The target was an RNA-binding protein from Methanosarcina.

Target sequence: MPIETYLIKVAETATALQVQGILKAVLGSGGRIEMVAGRTIIASLDSSSAEIVRKTQGVALAGGINFRGRKVPKIVKKVSDEKQAGS

Starting nanobody, numbered sequentially along the chain: DVQLVESGGGLVQAGGSLRLSCAASGFTSSDRVSYWGRQAPGKGREWVSGIFLSSGETYYASSVKGRFTISRDNAKNTLYLQMNNLKPEDTALYYCATIAIDTGPGVTLSLYWGQGTQVTVSS

Predicted starting complex, target first:
């Protein structure tokens, strides 16, 4: 099965255990987590693994995305304290 | 503030071993998934090994399974990667990363990275 990039949206109501379950489904299938921001996970998966993830509790959607010619924005949250307003 | 600081990289001959450490500070959530990734020159990032900090459950990329062991010391807030039987293809910048799961008003995931520690395996 070809490896493709998927956008996985976590439901706003998901519990921490459900989020861990989603990440486990991605990692346990041999997938790679490329980015995480808010409720969005960008992962590299084959289609059968993506189907398992789509059916995991707490997933609002999981769909393939086209990276042709585009760079995915990098996660810029390195060790930093610039989140002062959100304390 | 969140900090992830890697150490333990270096130059090693093929077949050798290294132990990487990642010291974490500033996290307010205990619901975290931590992992090691690596990036070889001119290549994309590769996920190496991960651990769910609450349960201790571990996962490995197929290229390192059986050779690398991820572990943690929750009291020291430190993640480790024991790398045995190193191969030249393991040469890369190794970085630790943590996904923090915040279930305040709604779910929010945040990904944090360290700056990395270089591992060079000579043949």
């Amino acid at each position: 099965m070809p490896i493709e990039t998927y956008l996985i949206k976590v439901a706003e109501t998901a519990t921490a255990l459900q989020v861990q379950g989603i990440l486990k489904a991605v990692l346990g299938s041999g997938g790679r987590i490329e980015m995480v921001a808010g409720r969005t996970i960008i992962a590299s998966l084959d289609s059968s693994s993506a189907e398992i993830v789509r059916k995991t509790q707490g997933v609002a959607l999981a769909g393939g995305i086209n990276f042709r010619g585009r760079k995915v924005p990098k996660i810029v949250k390195k060790v930093s304290d610039e989140k002062q307003a959100g304390s | 503030d969140v900090q992830l600081v890697e150490s333990g990289g270096g130059l090693v001959q093929a077949g050798g071993s290294l132990r990487l450490s990642c010291a974490a500070s500033g996290f307010t959530s205990s619901d975290r998934v931590s992992y090691w990734g690596r990036q070889a020159p001119g290549k994309g990032r590769e996920w190496v090994s991960g651990i769910f900090l609450s349960s201790g459950e571990t996962y490995y990329a197929s290229s390192v399974k059986g050779r690398f062991t991820i572990s943690r010391d929750n009291a020291k807030n430190t993640l480790y990667l024991q790398m045995n039987n190193l191969k030249p293809e393991d040469t890369a910048l190794y970085y630790c990363a943590t996904i923090a799961i915040d279930t305040g008003p709604g779910v929010t995931l945040s990904l944090y990275w360290g700056q990395g520690t270089q591992v060079t395996v000579s043949s």

All structures and outcomes below were computed, so statements about binding describe the predicted quality of an interface and rest on no experiment.

## Variant 1

The starting design, as the first incumbent, received G106→N and L109→Y in CDR3. G106 had grazed target E12, while L109 had rested against target V19, V36 and I41 and shared a backbone hydrogen bond with G38. Predicted affinity fell sharply, and no reliable binding mode emerged. Tyrosine may have been too large and polar for this aliphatic patch, although the loss of a flexible glycine could also have mattered.

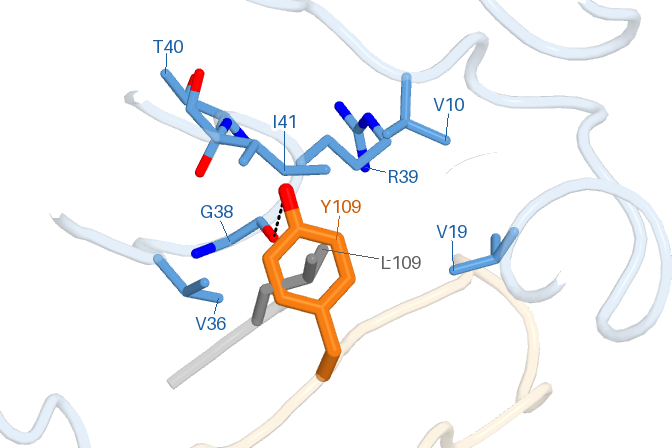
L109→Y near target V19, V36 and I41, with the old side chain in gray, the new one in orange and target residues in blue. Each close-up shows one of several predicted models, with close polar atoms joined by dashes; the text counts only contacts that most of the models share.

## Variant 2

F52→E in CDR2 was paired with L109→H. F52 had lain across target Q20, L23 and K24, and L109 against the V19, V36 and I41 patch. The variant ranked far worse and could not be placed with confidence. Polar groups at two largely hydrophobic contacts were a likely cause.

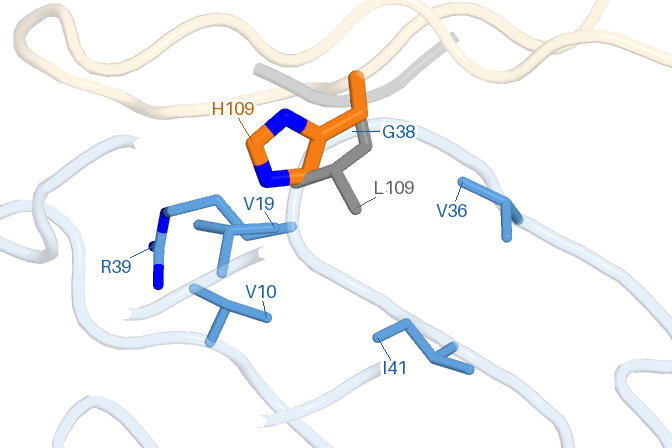
L109→H beside target V19, V36 and I41, overlaid on the incumbent's pose.

## Variant 3

The changes were F52→H, E57→M, T103→V and V107→K. On the target, F52 had covered Q20, L23 and K24, E57 had formed a salt bridge with K24, and T103 had touched A16. Binder V107 had met target A14 and R39 and hydrogen-bonded to the E12 backbone. Predicted affinity was much lower, with no dependable complex. Methionine cannot form a salt bridge, and lysine may have been repelled by target R39.

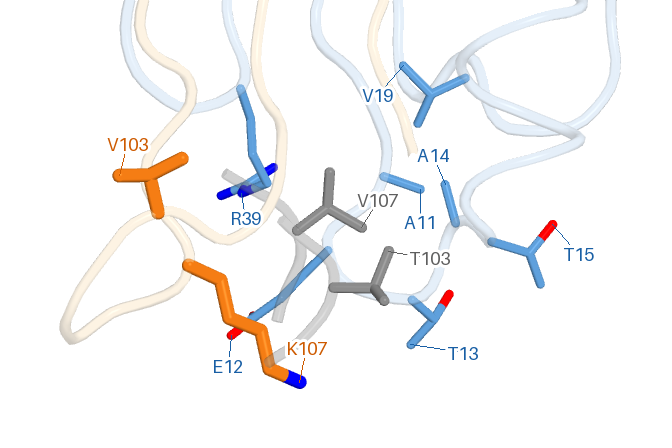
V107→K and T103→V near target E12, A14 and R39, overlaid on the incumbent's pose.

## Variant 4

I99→V and V107→W both altered CDR3, where I99 had contacted target L23 and I33, and V107 target E12, A14 and R39. The pair was predicted to weaken binding and left the orientation uncertain. Valine may have fallen short of its hydrophobic partners, or the bulky indole may have disturbed the backbone pairing with target E12.

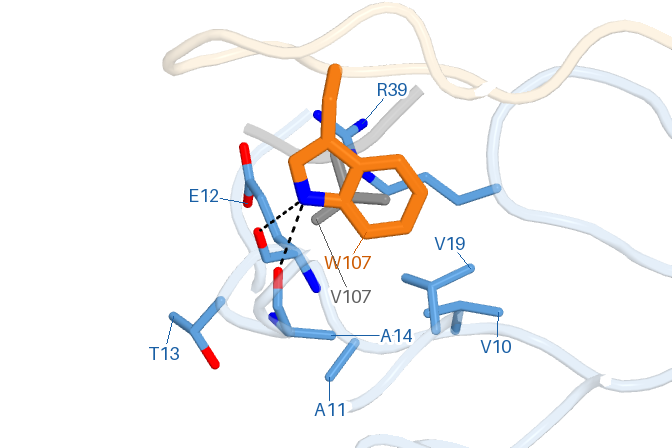
V107→W among target E12, A14, V19 and R39.

## Variant 5

F52→L replaced the ring lying on target Q20, L23 and K24, and G106→P replaced the glycine brushing target E12. This variant ranked worse, and its contacts could not be assigned reliably. Leucine is hydrophobic but lacks a flat aromatic face, and proline restricts the backbone, so either could have impaired the fit.

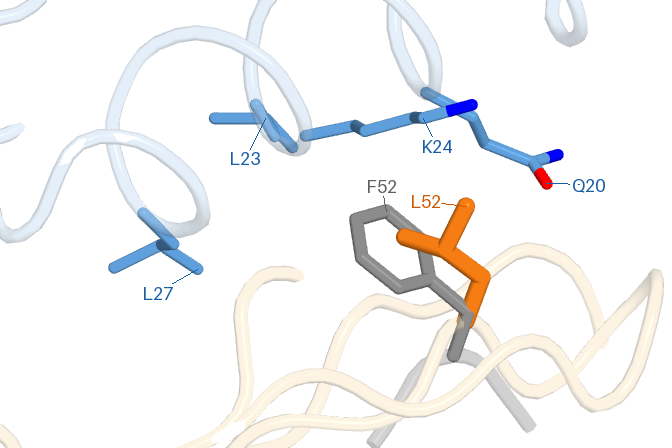
F52→L beside target Q20, L23, K24 and L27.

## Variant 6

F52→D came with T58→I, A100→P and T103→S. F52 had covered the target helix around L23 and T103 had met target A16, whereas T58 and A100 had no persistent partners. The set was predicted to be severely damaging and gave no credible placement. Burying aspartate against the helix was probably costly, and proline may also have distorted CDR3.

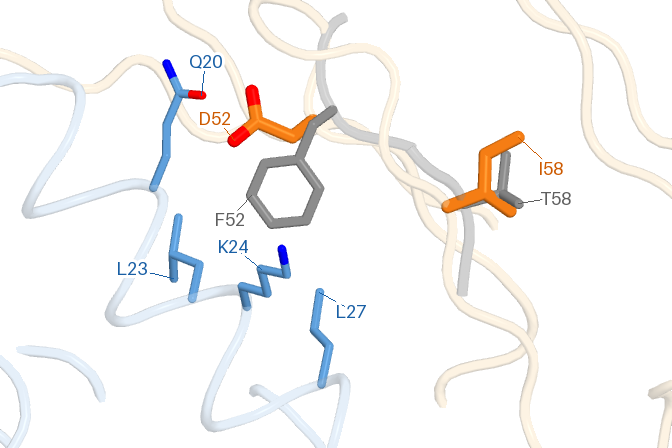
F52→D and T58→I with target Q20, L23 and K24, overlaid on the incumbent's pose.

## Variant 7

I101→V shortened a side chain touching target A16 and V19, and V107→S shortened one touching target A14 and R39. Predicted affinity dropped steeply, and the binder had no well-defined position. Both changes removed nonpolar surface, suggesting that CDR3 depended on close packing at one or both sites.

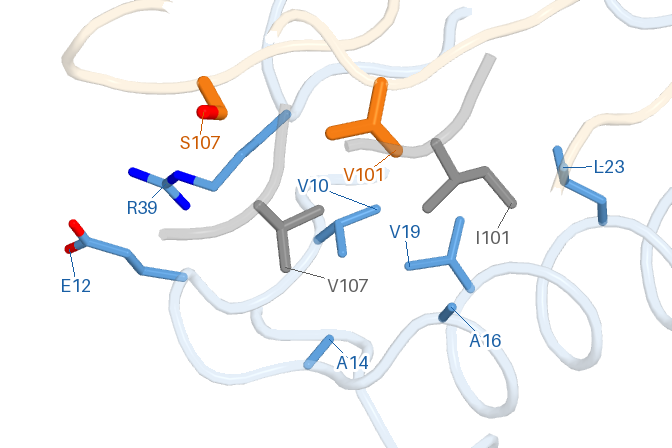
V107→S and I101→V near target A14, A16, V19 and R39, overlaid on the incumbent's pose.

## Variant 8

Y59→W was combined with V107→D. Y59 had leaned on target K24 and G28, and V107 had sat by target E12, A14 and R39. The combination ranked far worse, without a trustworthy structure. Aspartate may have been repelled by target E12 despite the nearby arginine, and tryptophan may have crowded the helix.

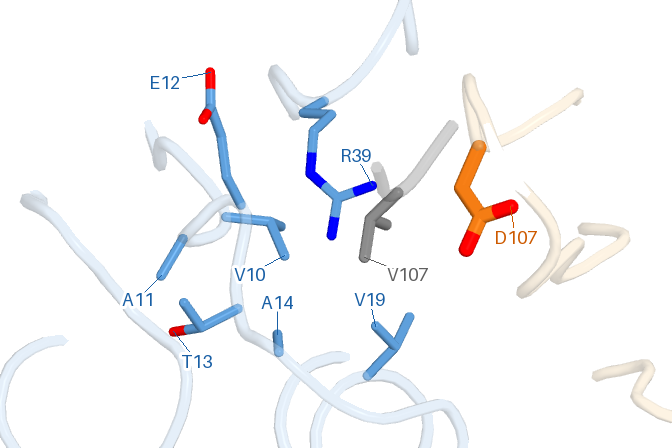
V107→D beside target E12, A14 and R39.

## Variant 9

This variant carried F52→P, E57→D, D102→T and T103→S. F52 and E57 had both engaged target K24, T103 had touched target A16, and D102 had made no lasting contact. Binding was predicted to weaken greatly, and the geometry was unresolved. Proline probably could not cover the helix as phenylalanine had, while the shorter aspartate might not have reached the lysine.

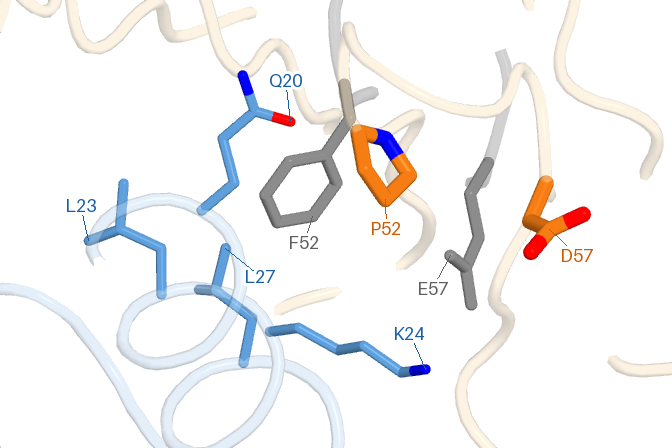
F52→P and E57→D facing target Q20, L23, K24 and L27.

## Variant 10

D31→E and Y35→R in CDR1 accompanied I99→P and L111→I in CDR3. The former target partners were A16 and Q20 for D31, I33 marginally for Y35, L23 and I33 for I99, and M35 and V36 for L111. Predicted affinity was far lower, and no convincing complex formed. Proline at the base of CDR3 or a charge near target I33 could have been responsible.

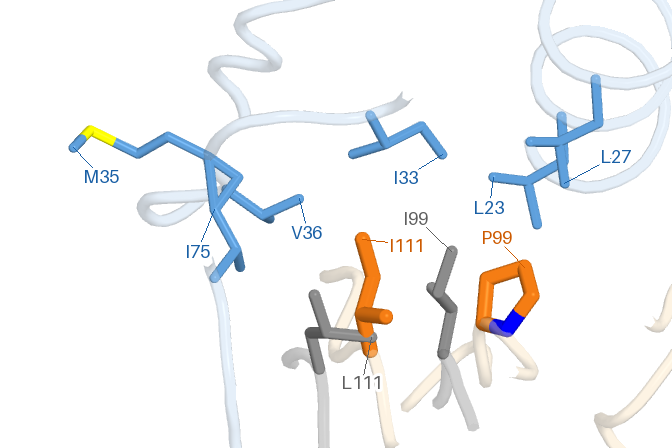
L111→I and I99→P near target L23, I33, M35 and V36.

## Variant 11

Y35→F, E57→L, I101→D and Y112→L were made together. Y35 had skimmed target I33, E57 had paired with target K24, I101 had contacted target A16 and V19, and Y112 had no regular partner. The variant ranked far worse and lacked a reliable orientation. Plausible causes were the forfeited salt bridge and a carboxylate facing nonpolar residues.

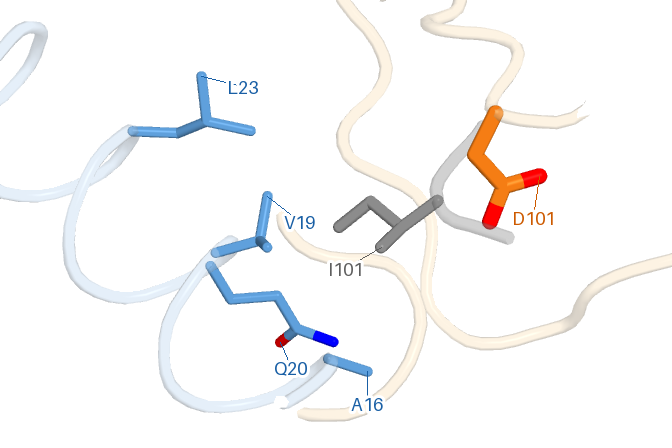
I101→D against target A16, V19 and Q20, overlaid on the incumbent's pose.

## Variant 12

The starting design next received D31→N, S54→D, S55→T and L111→R. D31 and S54 had hydrogen-bonded to target Q20, with D31 also touching A16. S55 had no stable contact, and L111 had rested on target M35 and V36.

Predicted affinity rose, and this variant became the incumbent. R111 hydrogen-bonded to the backbone of target I33 and E34 and formed a salt bridge with E82. N31 still touched target A16 but lacked the bond to Q20, which D54 retained and T55 lightly approached. Arginine's long reach to polar partners was a plausible source of the gain, though no variant isolated it.

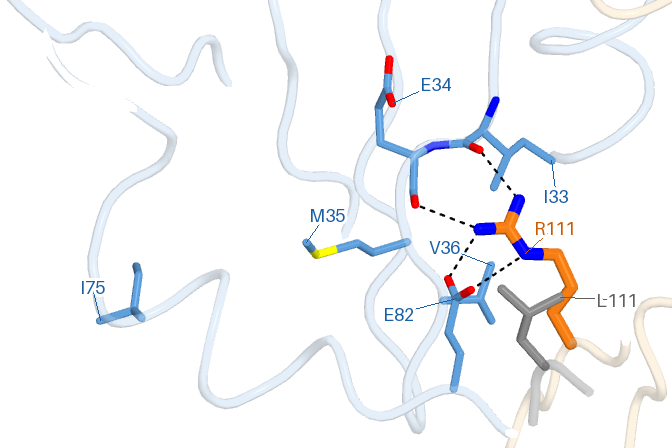
L111→R among target I33, E34, M35, V36 and E82.

## Variant 13

The changes were F52→V, D54→S, G106→V and R111→N. F52 had covered target Q20, L23 and K24, D54 had bonded to target Q20, G106 had grazed target E12, and R111 had linked target I33, E34 and E82.

The variant ranked worse, and the binder shifted. V52 kept only target K24, while S54 and N111 made just glancing contact with target Q20 and V36, respectively. New packing of V106 on target E12 and I99 on target V36 apparently did not offset the lost aromatic contacts and polar bonds.

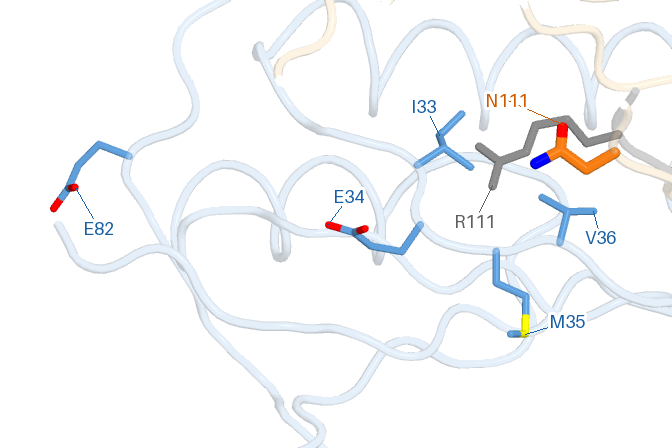
R111→N near target I33, E34, V36 and E82.

## Variant 14

V33→L in CDR1 was joined by L109→I. V33 had touched target L23, and L109 target V19, V36 and I41. The pair was predicted to be advantageous and was carried forward. L33 reached target L27 as well as L23, and I109 preserved both the packing and the backbone bond to target G38. Elsewhere, I99 lost target L23 and V107 lost target A14. Broader coverage of the helix may explain the gain, although isoleucine could also have fitted its patch better.

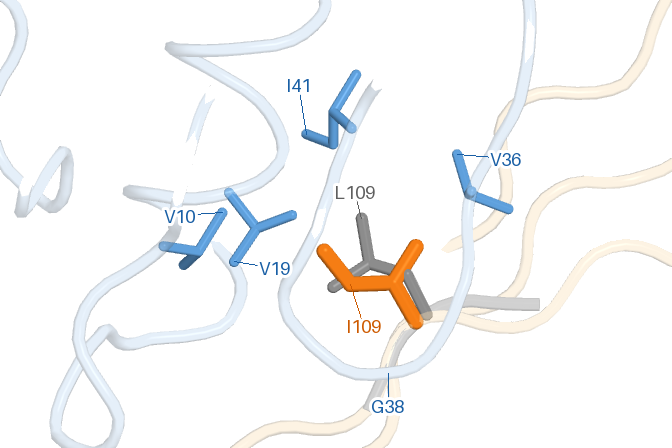
L109→I against target V19, V36, G38 and I41.

## Variant 15

L33→W and E57→Y introduced aromatic rings where L33 had spanned target L23 and L27 and E57 had formed a salt bridge with target K24. Predicted affinity fell markedly. W33 touched only target L27, and Y57 lay against target K24 without pairing with its charge. I99 regained target L23, but I101 lost target Q20. The missing salt bridge, an oversized residue at position 33, or both probably accounted for the decline.

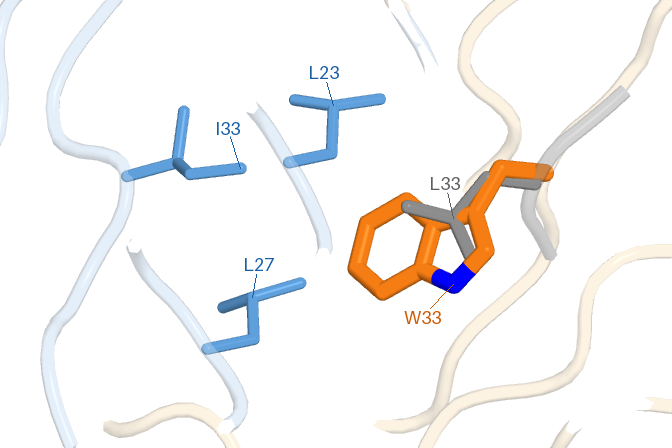
L33→W near target L23, L27 and I33, with the incumbent overlaid on the new pose.

## Variant 16

F52→D and I101→E replaced residues that had contacted the target helix, F52 at Q20, L23, K24 and L27, and I101 at A16, V19 and Q20. They were predicted to be highly damaging, and no dependable binding mode remained. Stripping water from two carboxylates to set them against a largely nonpolar face was probably too costly.

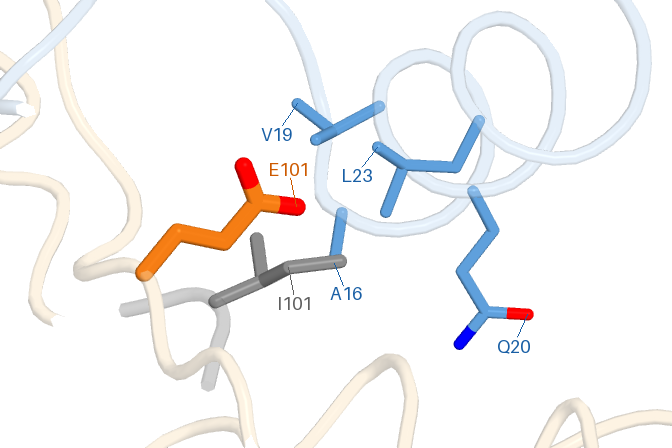
I101→E beside target A16, V19, Q20 and L23, overlaid on the incumbent's pose.

## Variant 17

Y59→F, I99→V, I109→T and S110→T were combined. The former target partners were K24, L27 and G28 for Y59, I33 and V36 for I99, and V19, V36 and I41 for I109. S110 had only skimmed target V36.

The variant ranked far worse. F59 kept only target K24, and V99 only target V36. T109 hydrogen-bonded to target G38 but lost its hydrophobic packing, T110 brushed target V36 and K83, and N31 left target A16. Although V107 gained target A14 and V19, and W113 gained target Q84, the thinner nonpolar core probably outweighed these additions.

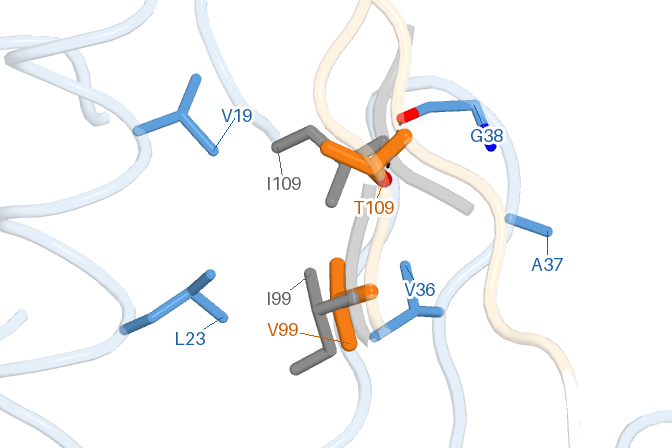
I109→T and I99→V near target V19, L23, V36 and G38, with the incumbent overlaid on the new pose.

## Variant 18

S29→T in CDR1 and D102→Y in CDR3 altered residues with no sustained target contact. Predicted affinity was higher, and both changes were kept. Neither new residue engaged the target steadily, although V107 gained contact with target V19. An indirect effect on loop shape was possible, but the contacts did not establish a cause.

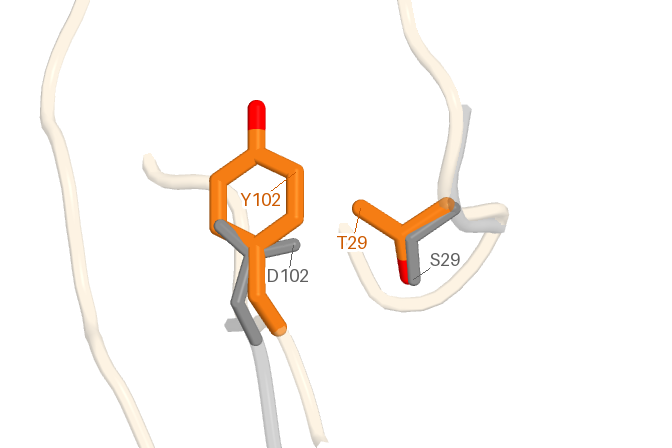
S29→T and D102→Y, with the incumbent overlaid on the new pose and no target residue close enough to draw.

## Resulting design and target preferences

Variant 18 was the best design overall, ranking far better than the start and having a confidently predicted interface. It carried S29→T, D31→N, V33→L, S54→D, S55→T, D102→Y, L109→I and L111→R.

Its sequence: DVQLVESGGGLVQAGGSLRLSCAASGFTTSNRLSYWGRQAPGKGREWVSGIFLDTGETYYASSVKGRFTISRDNAKNTLYLQMNNLKPEDTALYYCATIAIYTGPGVTISRYWGQGTQVTVSS

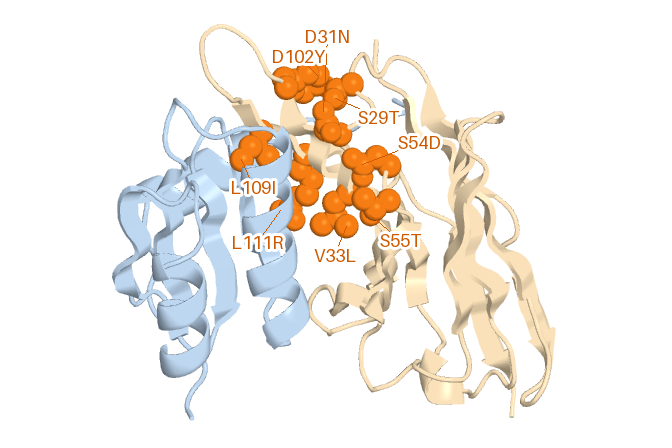
The whole complex, with the target in pale blue, the binder in pale orange and side chains that differ from the start as orange spheres.

The predictions favored hydrophobic coverage of the target helix from A16 to G28, supplied by binder L33, W47, F52, Y59 and I101. Beside it, they favored isoleucine at binder position 99 against target I33, valine at 107 against target V19 and R39, and isoleucine or leucine at 109 against target V19, V36 and I41. The backbones of binder V107 and I109 also paired with target E12 and G38.

Around this core, the favored polar groups had specific partners. Binder N31 and D54 both bonded to target Q20 in the best design, E57 paired with target K24, and R111 reached target E82 and the I33 and E34 backbone. Binder residues 111 to 113 also held the target's tail around K83.

The predictions argued against charged or polar residues at binder positions 52, 101, 107 and 109, large rings at 33, 107 and 109, shorter side chains at 99 and 101, and any replacement of F52 or E57. Because every variant combined changes, these preferences remained inferences, best supported at F52, E57 and V107, where many different replacements all accompanied lower predicted affinity.